# Tuning a nanobody against an Aminobacterium archease protein

The target is an archease domain-containing protein from Aminobacterium. The site our nanobody addresses combines an exposed beta strand, a neighbouring helix and nearby loops, with acidic side chains scattered among hydrophobic ones.

Target sequence: MEDFIFRGILWAALKVALFYYFCRGGAWYMAWKEIEHTADVGFEVETQSLNDLFIEAAFALYGVCYGDISVLRGIRHGSHETIMIDGIDLEELMVSWLNELIYIWESKNVLFIPLHVNVKRGSWHLEADGLFAVYRQIQLPIKAATYGGLVIRGEPRPFLRIFLDV

Starting nanobody: QVQLQESGGGLVQAGGSLRLSCAASGTDISYYIMGWYRQAPGKQREWVAGISPRLRTKYADFVKGRFTISRDNAKNTVFLQMNSLKPEDTAVYYCNRFGVRYSSGDDPWGKGTQVTVSS

The predicted pose of the binder on its target:
Amino acid sequence: MEDFIFRGILWAALKVALFYYFCRGGAWYMAWKEIEHTADVGFEVETQSLNDLFIEAAFALYGVCYGDISVLRGIRHGSHETIMIDGIDLEELMVSWLNELIYIWESKNVLFIPLHVNVKRGSWHLEADGLFAVYRQIQLPIKAATYGGLVIRGEPRPFLRIFLDV
Amino acid sequence: QVQLQESGGGLVQAGGSLRLSCAASGTDISYYIMGWYRQAPGKQREWVAGISPRLRTKYADFVKGRFTISRDNAKNTVFLQMNSLKPEDTAVYYCNRFGVRYSSGDDPWGKGTQVTVSS
């Protein structure tokens, strides 16, 4: 009996919306070799501030990988770090932010847990204070955040829809 | 392990041209903003040019239209075309990801490629 793959956008006023892509062990991978590559994974976030958009986008990204992220939101231990990211515009700043989080995960074997984010409009400079935290090592489902189908606005209600390369 | 290999440097007379290449392995650079940097003897490393995944470019003021950054994502490679070279362009040139800094320290640098411009 094959498992069903749920695909959709979960809408929340101040919360992460997630696409779910089903992944199971080798038997399911073999079954998927016969299927056209139609599955998309991504998420939508809407927040009250641009700074919160970047924070919640980080947790949405982690939610794609780990599902329940309530533990991550509560982490207050680990090495403190400040990350500074420059983008040419808002789109590139967000994509660079998410791809840097993936890079940290892959290259340093930690998650960056953002505690504070400040985004300067115009210059599109991001400064994030947070923690490098050791967390469960599980499968690496995400290669990158991408531009295909990207929607982002900074006002009046900051919003992001983004798709991931898995 | 991400590795960056710069090449294409050499000795050239003032007014000449060189094309630098940066081949990456261990990561797909198509997702990142990439930059060229240079370091002259006794000076701090300075940014030269940057190129985004969507091919938007920025240049340091001293470039003044003489250099062009480009990328070939299929080859995982970034280029710097340098024209109208001046003796003050003499430096070791490096590539790296652009616009990301950590308080604890940045990514490792490659060995770079020497550019020497004679008068």
């Amino acid at each position: 009996m094959e498992d069903f793959i749920f695909r959709g956008i979960l809408w929340a006023a101040l919360k992460v919306a997630l696409f779910y892509y089903f992944c199971r062990g080798g038997a399911w991978y073999m079954a998927w070799k016969e299927i056209e590559h139609t599955a998309d994974v991504g998420f939508e976030v809407e927040t009250q501030s641009l700074n919160d958009l970047f924070i919640e986008a980080a947790f949405a990204l982690y939610g794609v990988c780990y599902g329940d992220i309530s533990v991550l939101r509560g982490i207050r231990h680990g090495s403190h770090e400040t990350i500074m990211i420059d983008g040419i515009d808002l789109e590139e700043l967000m994509v660079s932010w998410l791809n840097e989080l993936i890079y940290i995960w892959e290259s340093k074997n930690v998650l960056f847990i953002p505690l504070h984010v400040n985004v300067k409009r115009g210059s599109w400079h991001l400064e994030a204070d947070g923690l490098f935290a050791v967390y469960r090592q599980i499968q690496l489902p995400i290669k990158a955040a991408t531009y295909g189908g990207l929607v982002i606005r900074g006002e009046p209600r900051p919003f992001l829809r983004i798709f991931l390369d898995v | 392990q991400v590795q960056l290999q710069e090449s294409g440097g050499g000795l050239v007379q003032a007014g000449g041209s060189l094309r630098l290449s940066c081949a990456a392995s261990g990561t797909d650079i198509s997702y990142y903003i990439m930059g060229w940097y240079r370091q002259a003897p006794g000076k701090q490393r300075e940014w030269v040019a940057g190129i985004s995944p969507r091919l938007r470019t920025k240049y340091a003021d001293f470039v003044k239209g003489r250099f062009t950054i480009s990328r070939d994502n299929a080859k995982n490679t970034v280029f710097l075309q340098m024209n109208s070279l001046k003796p003050e362009d003499t430096a070791v040139y490096y590539c790296n990801r652009f616009g990301v800094r950590y308080s604890s320290g940045d990514d490792p640098w490659g060995k770079g490629t020497q550019v020497t411009v004679s008068s």

Every structure here is computed, and every effect comes from a calculated rating of the interface rather than a measurement. Residues are numbered sequentially along each chain, not by an antibody scheme.

In the starting model, the nanobody's third binding loop, CDR3, runs along the target strand from E81 to D86 and reaches the helix at E100, Y103 and I104. CDR2 meets the target around I88 to E92, while CDR1 sits by its N99, A144 and D165.

Each candidate makes one or more swaps in the reference, the best design so far. We begin with the starting nanobody in that role.

## 1. R97Y, R101V and S103Y

Is complex formation favoured or disfavoured by R97Y, R101V and S103Y together?

Prediction: Strongly disfavoured.

In the reference CDR3, R97 forms a salt bridge with target E100, R101 pairs with the backbone of target M84, and S103 hydrogen-bonds to target E81 and T82. The candidate cannot be placed reliably, so its contacts are unknown. Removing positive charge beside an acidic surface may hurt, but no single swap can be blamed.

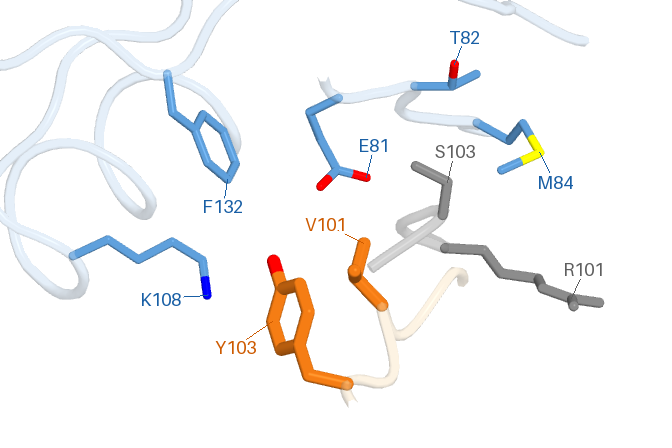
S103Y and R101V laid onto the reference pose near target E81, T82 and M84, with old side chains gray, new ones orange and target residues blue. The close-ups each come from a single predicted structure, whose polar contacts are dashed; some don't hold up in repeat predictions, and the text doesn't count them.

## 2. R56K

Does R56K reduce the nanobody's affinity for the target?

Prediction: No, affinity seems steady.

The CDR2 arginine rests against target I88 and forms a salt bridge with D89. Lysine keeps the charge and the bridge but loses the packing, while nanobody S52 settles against target E92. With no clear gain, the reference keeps arginine.

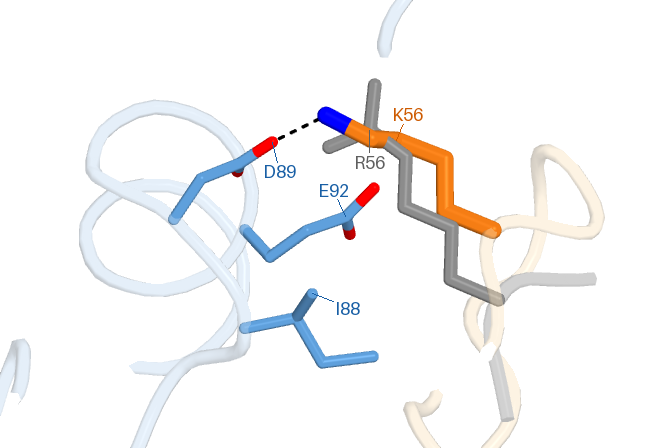
R56K beside target I88, D89 and E92.

## 3. Y102I

Would the Y102I candidate be preferred over the reference for engaging the target?

Prediction: No, the reference is expected to bind better.

Y102 in CDR3 nestles among target E81, I83, E100, I104, K108 and F132, and hydrogen-bonds to E100. Isoleucine retains only the contacts with I104 and F132. It is shorter and has no polar tip, which suggests that hydrophobicity alone does not satisfy this pocket.

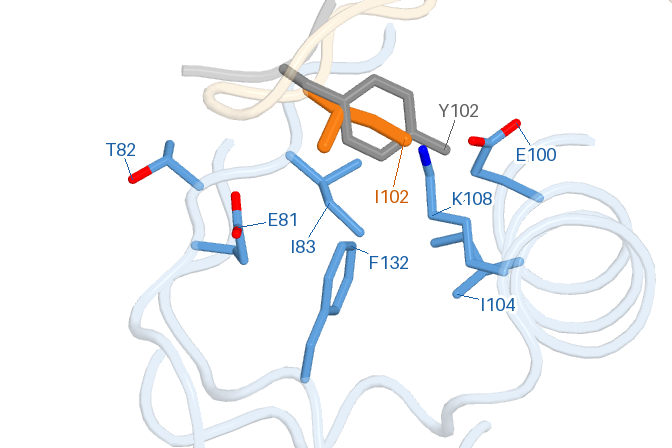
Y102I among target E81, I83, E100, I104 and F132.

## 4. G99Y, Y102H and D107L

Does combining G99Y, Y102H and D107L weaken binding?

Prediction: Yes, modelled binding is far weaker.

In the reference CDR3, G99 makes a backbone hydrogen bond with target D86, Y102 fills its pocket, and D107 hydrogen-bonds to target Y103. No dependable arrangement emerges after the swaps. A ring replacing glycine could crowd the strand, histidine has less reach than tyrosine, and leucine's side chain cannot hydrogen-bond. Any of these might contribute.

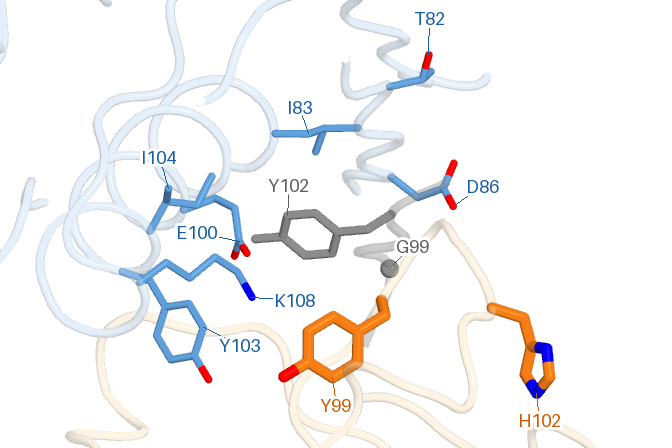
Y102H and G99Y laid onto the reference pose near target I83, D86, E100 and I104.

## 5. Y32A, R101Y and Y102A

Do Y32A, R101Y and Y102A favour or disfavour complex formation?

Prediction: They disfavour it heavily.

The alanines remove a CDR1 ring that leans on target N99 and the CDR3 ring in the pocket. R101Y also takes away the positive charge over target M84. Lost packing is a plausible cause, although the modelled complex is too uncertain to show what remains.

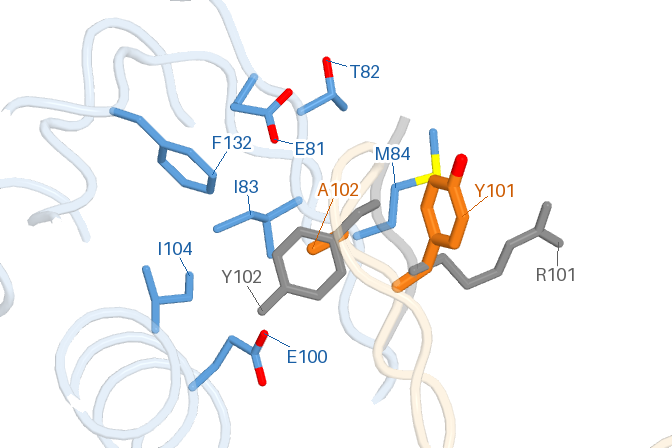
Y102A and R101Y with target I83, M84, E100 and F132.

## 6. G99T, R101Y and S104G

Do G99T, R101Y and S104G reduce affinity for the target?

Prediction: Yes, affinity seems to fall sharply.

These CDR3 positions line the target strand, hydrogen-bonding to D86, M84 and E81 respectively. Threonine restricts a backbone that glycine leaves free, while S104G removes a hydroxyl and adds flexibility. The swaps may disturb the strand pairing, but the candidate's position on the target is unresolved.

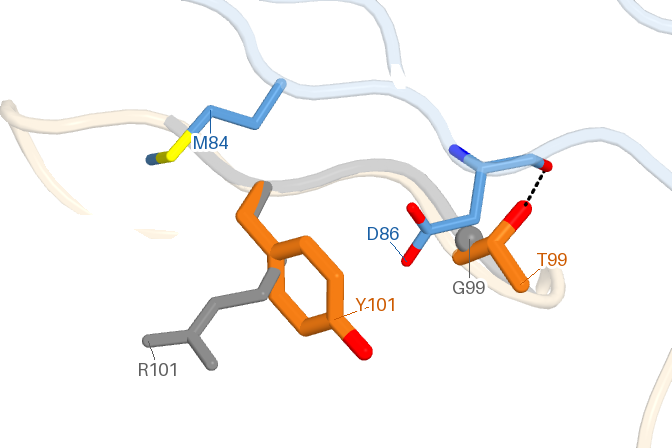
R101Y and G99T beside target M84 and D86.

## 7. R101V, S103Y and S104H

Would a candidate with R101V, S103Y and S104H be preferred over the reference?

Prediction: No, the reference is expected to bind far better.

Both CDR3 serines offer small hydroxyl groups to target E81, and bulky rings may not fit in their place. The arginine over target M84 is lost as well. Without a trustworthy model of the complex, crowding remains a guess.

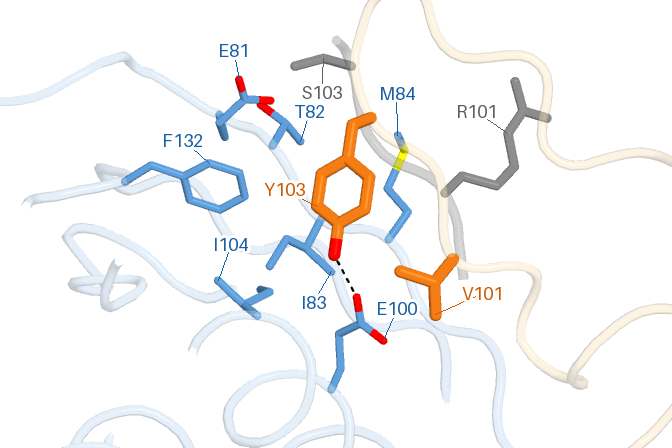
S103Y and R101V near target E81, T82 and M84.

## 8. Y32F, I33V and S103D

Does combining Y32F, I33V and S103D weaken binding?

Prediction: No, it strengthens modelled binding.

In CDR1, F32 keeps tyrosine's contact with target N99. V33 packs against target I88 and E92, whereas isoleucine only grazes the surface. In CDR3, D103 preserves the backbone bonds to target E81 and T82. It gives up serine's side-chain bonds to E81 and the T82 backbone, and bonds to the T82 side chain instead.

Elsewhere, the backbone bond to target D86 passes from nanobody G99 to F98, and nanobody D107 lets go of target Y103. Closer CDR1 packing may help, but the credit cannot be divided. All three swaps carry forward into the new reference.

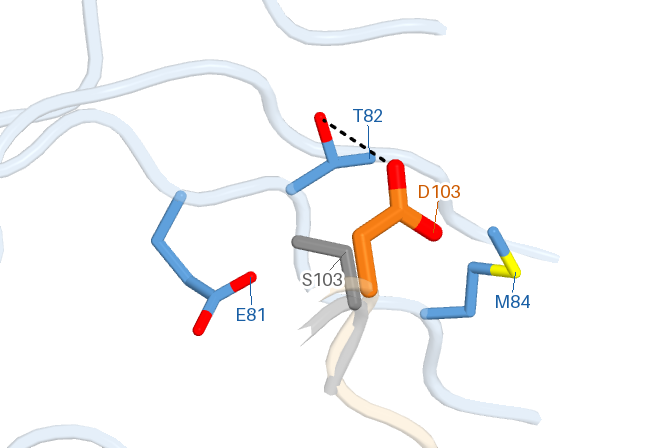
S103D beside target E81, T82 and M84.

## 9. R56Y

Is complex formation favoured or disfavoured by R56Y?

Prediction: Favoured.

Tyrosine gives up the salt bridge to target D89 and keeps the packing against I88. Since lysine also makes that bridge and brings no gain, a flat ring beside hydrophobic I88 may be worth more here than a charge pair.

The interface shifts elsewhere too. Nanobody F32 reaches target Y103 and G99 regains its bond to target D86, while the losses include Y31's backbone bond to target N99 and V33's contact with target I88. This candidate becomes the reference.

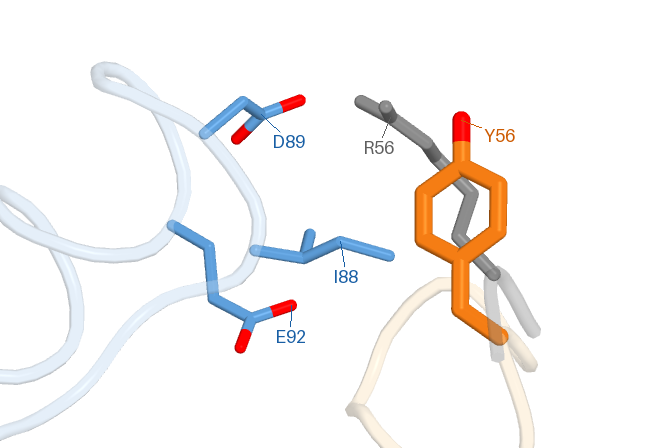
R56Y beside target I88, D89 and E92.

## 10. Y31K

Does Y31K reduce the nanobody's affinity?

Prediction: No, affinity looks about the same.

The CDR1 tyrosine lies against target A144 and T146 and hydrogen-bonds to D165. Lysine keeps A144, touches target N99, and forms a salt bridge with E106 and a bond to the K143 backbone. One set of interactions appears to offset the other, and the reference retains Y31.

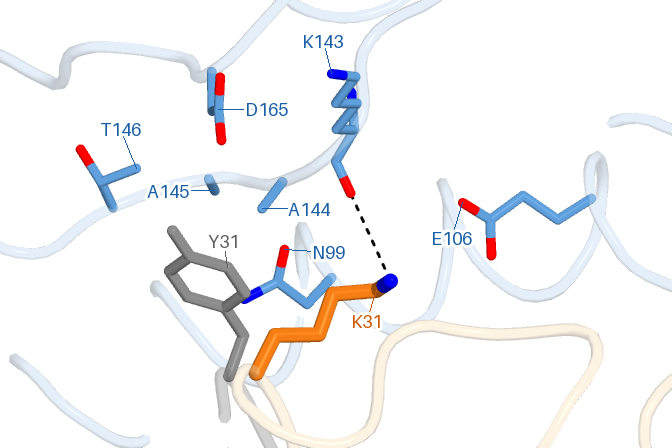
Y31K among target N99, E106, K143, A144 and D165.

## 11. R97P, G99E and Y102I

Would a candidate carrying R97P, G99E and Y102I be preferred for engaging the target?

Prediction: No, computed binding is much better for the reference.

Proline cannot replace R97's salt bridge to target E100, and G99E would put an acid near target D86. Y102I is already unfavourable alone in candidate 3. These are plausible liabilities, though the prediction settles on no convincing binding arrangement.

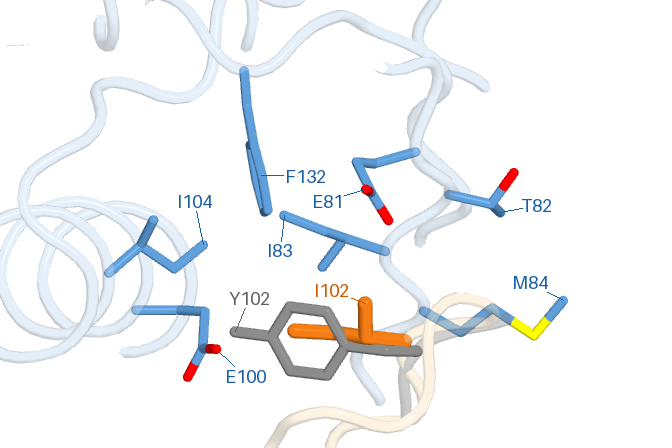
Y102I with target I83, E100, I104 and F132.

## 12. Y102R

Does Y102R weaken binding?

Prediction: No, modelled binding looks unaffected.

Arginine still lies against target E81, I83 and I104, and replaces tyrosine's hydrogen bond to E100 with a salt bridge. However, it loses target F132 and approaches the like charge of K108. Set beside the isoleucine result, this suggests the pocket values reach and a polar partner for E100. The reference keeps tyrosine.

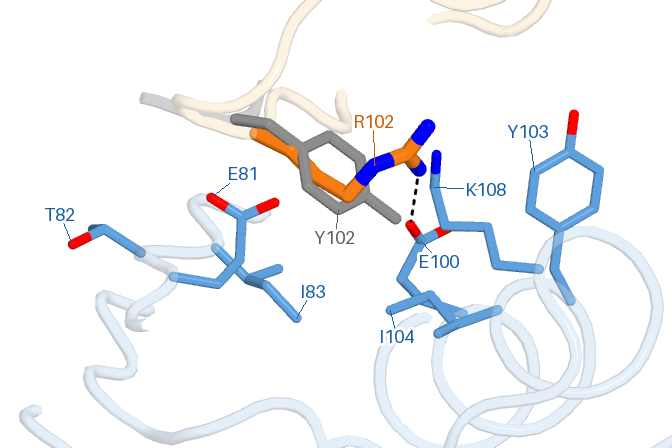
Y102R among target E81, I83, E100, I104 and K108.

## 13. R101V

Is complex formation favoured or disfavoured by R101V alone?

Prediction: Disfavoured.

Like arginine, valine pairs with the backbone of target M84 and packs against that residue. Nearby, nanobody D103 loses its side-chain bond to target T82, while Y102 gains contact with target K108. The lost bond may matter, as may removing a positive charge near an acidic strand.

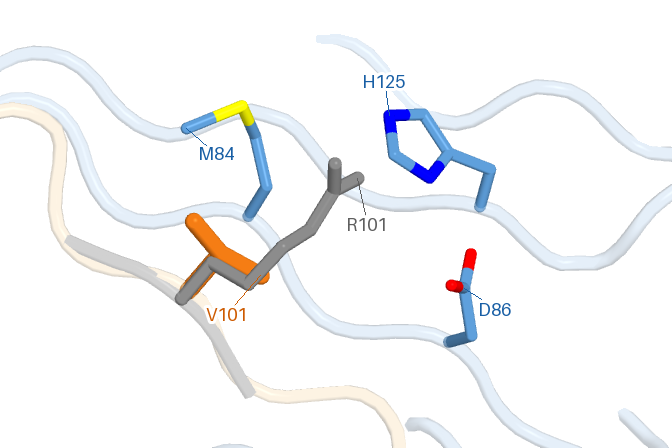
R101V near target M84, D86 and H125.

## 14. R101L

Does R101L reduce affinity for the target?

Prediction: Yes, affinity seems to drop a great deal.

Leucine also preserves the contacts with target M84, and nanobody D103 again loses its side-chain bond to target T82. Arginine apparently supplies something these hydrophobic residues lack. The contacts do not explain why leucine costs more than valine.

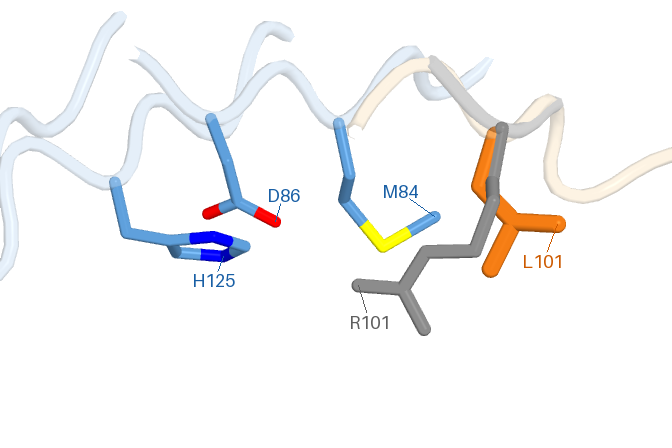
R101L near target M84, D86 and H125.

## 15. F32N, Y56R and D103S

Would a candidate with F32N, Y56R and D103S be preferred over the reference?

Prediction: No, the reference is expected to bind much better.

Where F32 packs against target N99 and Y103, asparagine only brushes N99, and neighbouring Y31 loses its bond to target D165. The other swaps restore starting residues. S103 recovers its original bonds, while R56 touches target I88 without regaining the D89 bridge. Losing both aromatic rings may be costly, but their effects are not separated here.

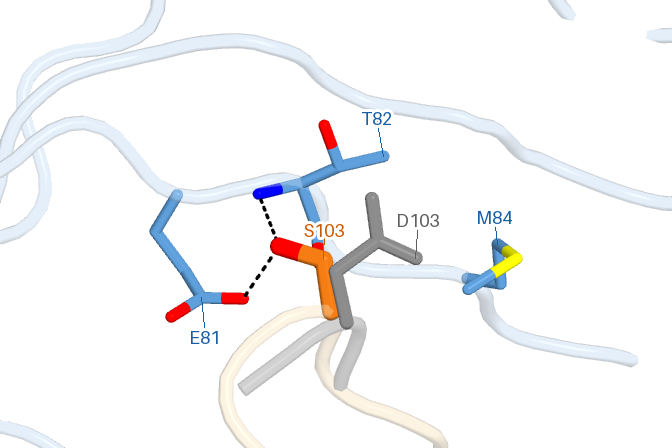
D103S beside target E81, T82 and M84.

## 16. S52K, Y102N and D103S

Does combining S52K, Y102N and D103S weaken binding?

Prediction: Yes, computed binding weakens greatly.

In the reference, the small S52 in CDR2 hydrogen-bonds to target E92, and lysine may be too long for that spot despite its complementary charge. Asparagine at 102 probably underfills the pocket, and D103S changes the partner for target T82. The candidate's placement is too doubtful to check these ideas.

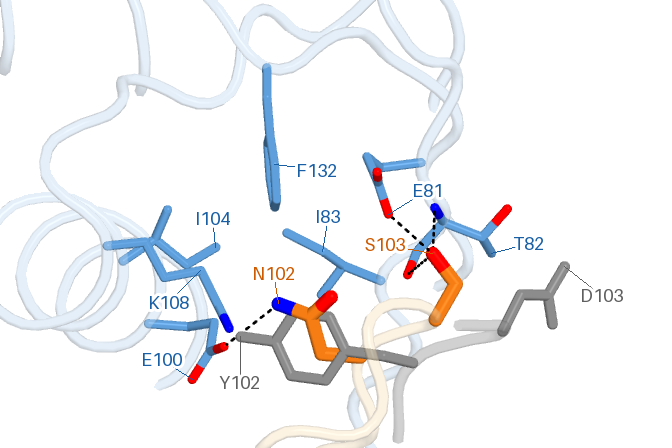
Y102N and D103S near target E81, T82, E100 and I104.

## What this target wants from a binder

The best design is candidate 9, carrying Y32F, I33V, R56Y and S103D. It is predicted to bind far better than the starting nanobody, with a confidently modelled interface.

Final nanobody: QVQLQESGGGLVQAGGSLRLSCAASGTDISYFVMGWYRQAPGKQREWVAGISPRLYTKYADFVKGRFTISRDNAKNTVFLQMNSLKPEDTAVYYCNRFGVRYDSGDDPWGKGTQVTVSS

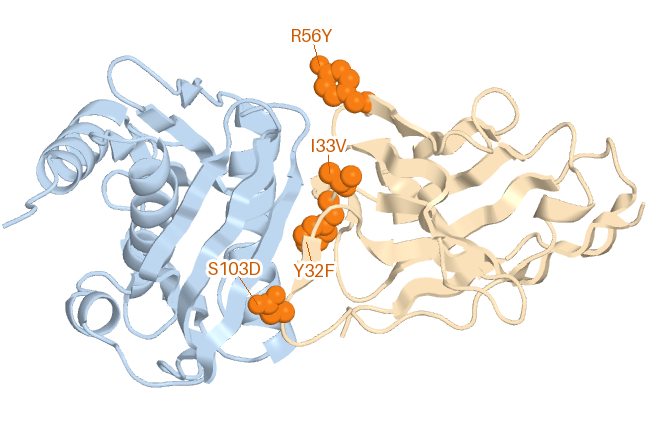
The whole final complex, with the target pale blue, the nanobody pale orange and the side chains that differ from the start as orange spheres.

The predictions favour a CDR3 that pairs its backbone with target T82, M84 and D86. Keep arginine at nanobody position 101, and give 102 a long side chain with a polar end for target E100, either tyrosine or arginine. The best design also has R97 bridging to target E100, V100 against target I85, glycine at 99 and small polar residues at 103 and 104, though none of these is tested alone.

In CDR1 and CDR2, the predictions favour tyrosine at 56 against target I88, along with F32 and V33, which arrive together with D103. Nanobody S52 and R54 supply polar and positive partners for the acidic patch around target E92, and position 31 accepts tyrosine or lysine.

The predictions argue against valine or leucine at 101 and isoleucine at 102. Less specifically, they also disfavour combined swaps that add bulk along the paired strand or strip away aromatic packing.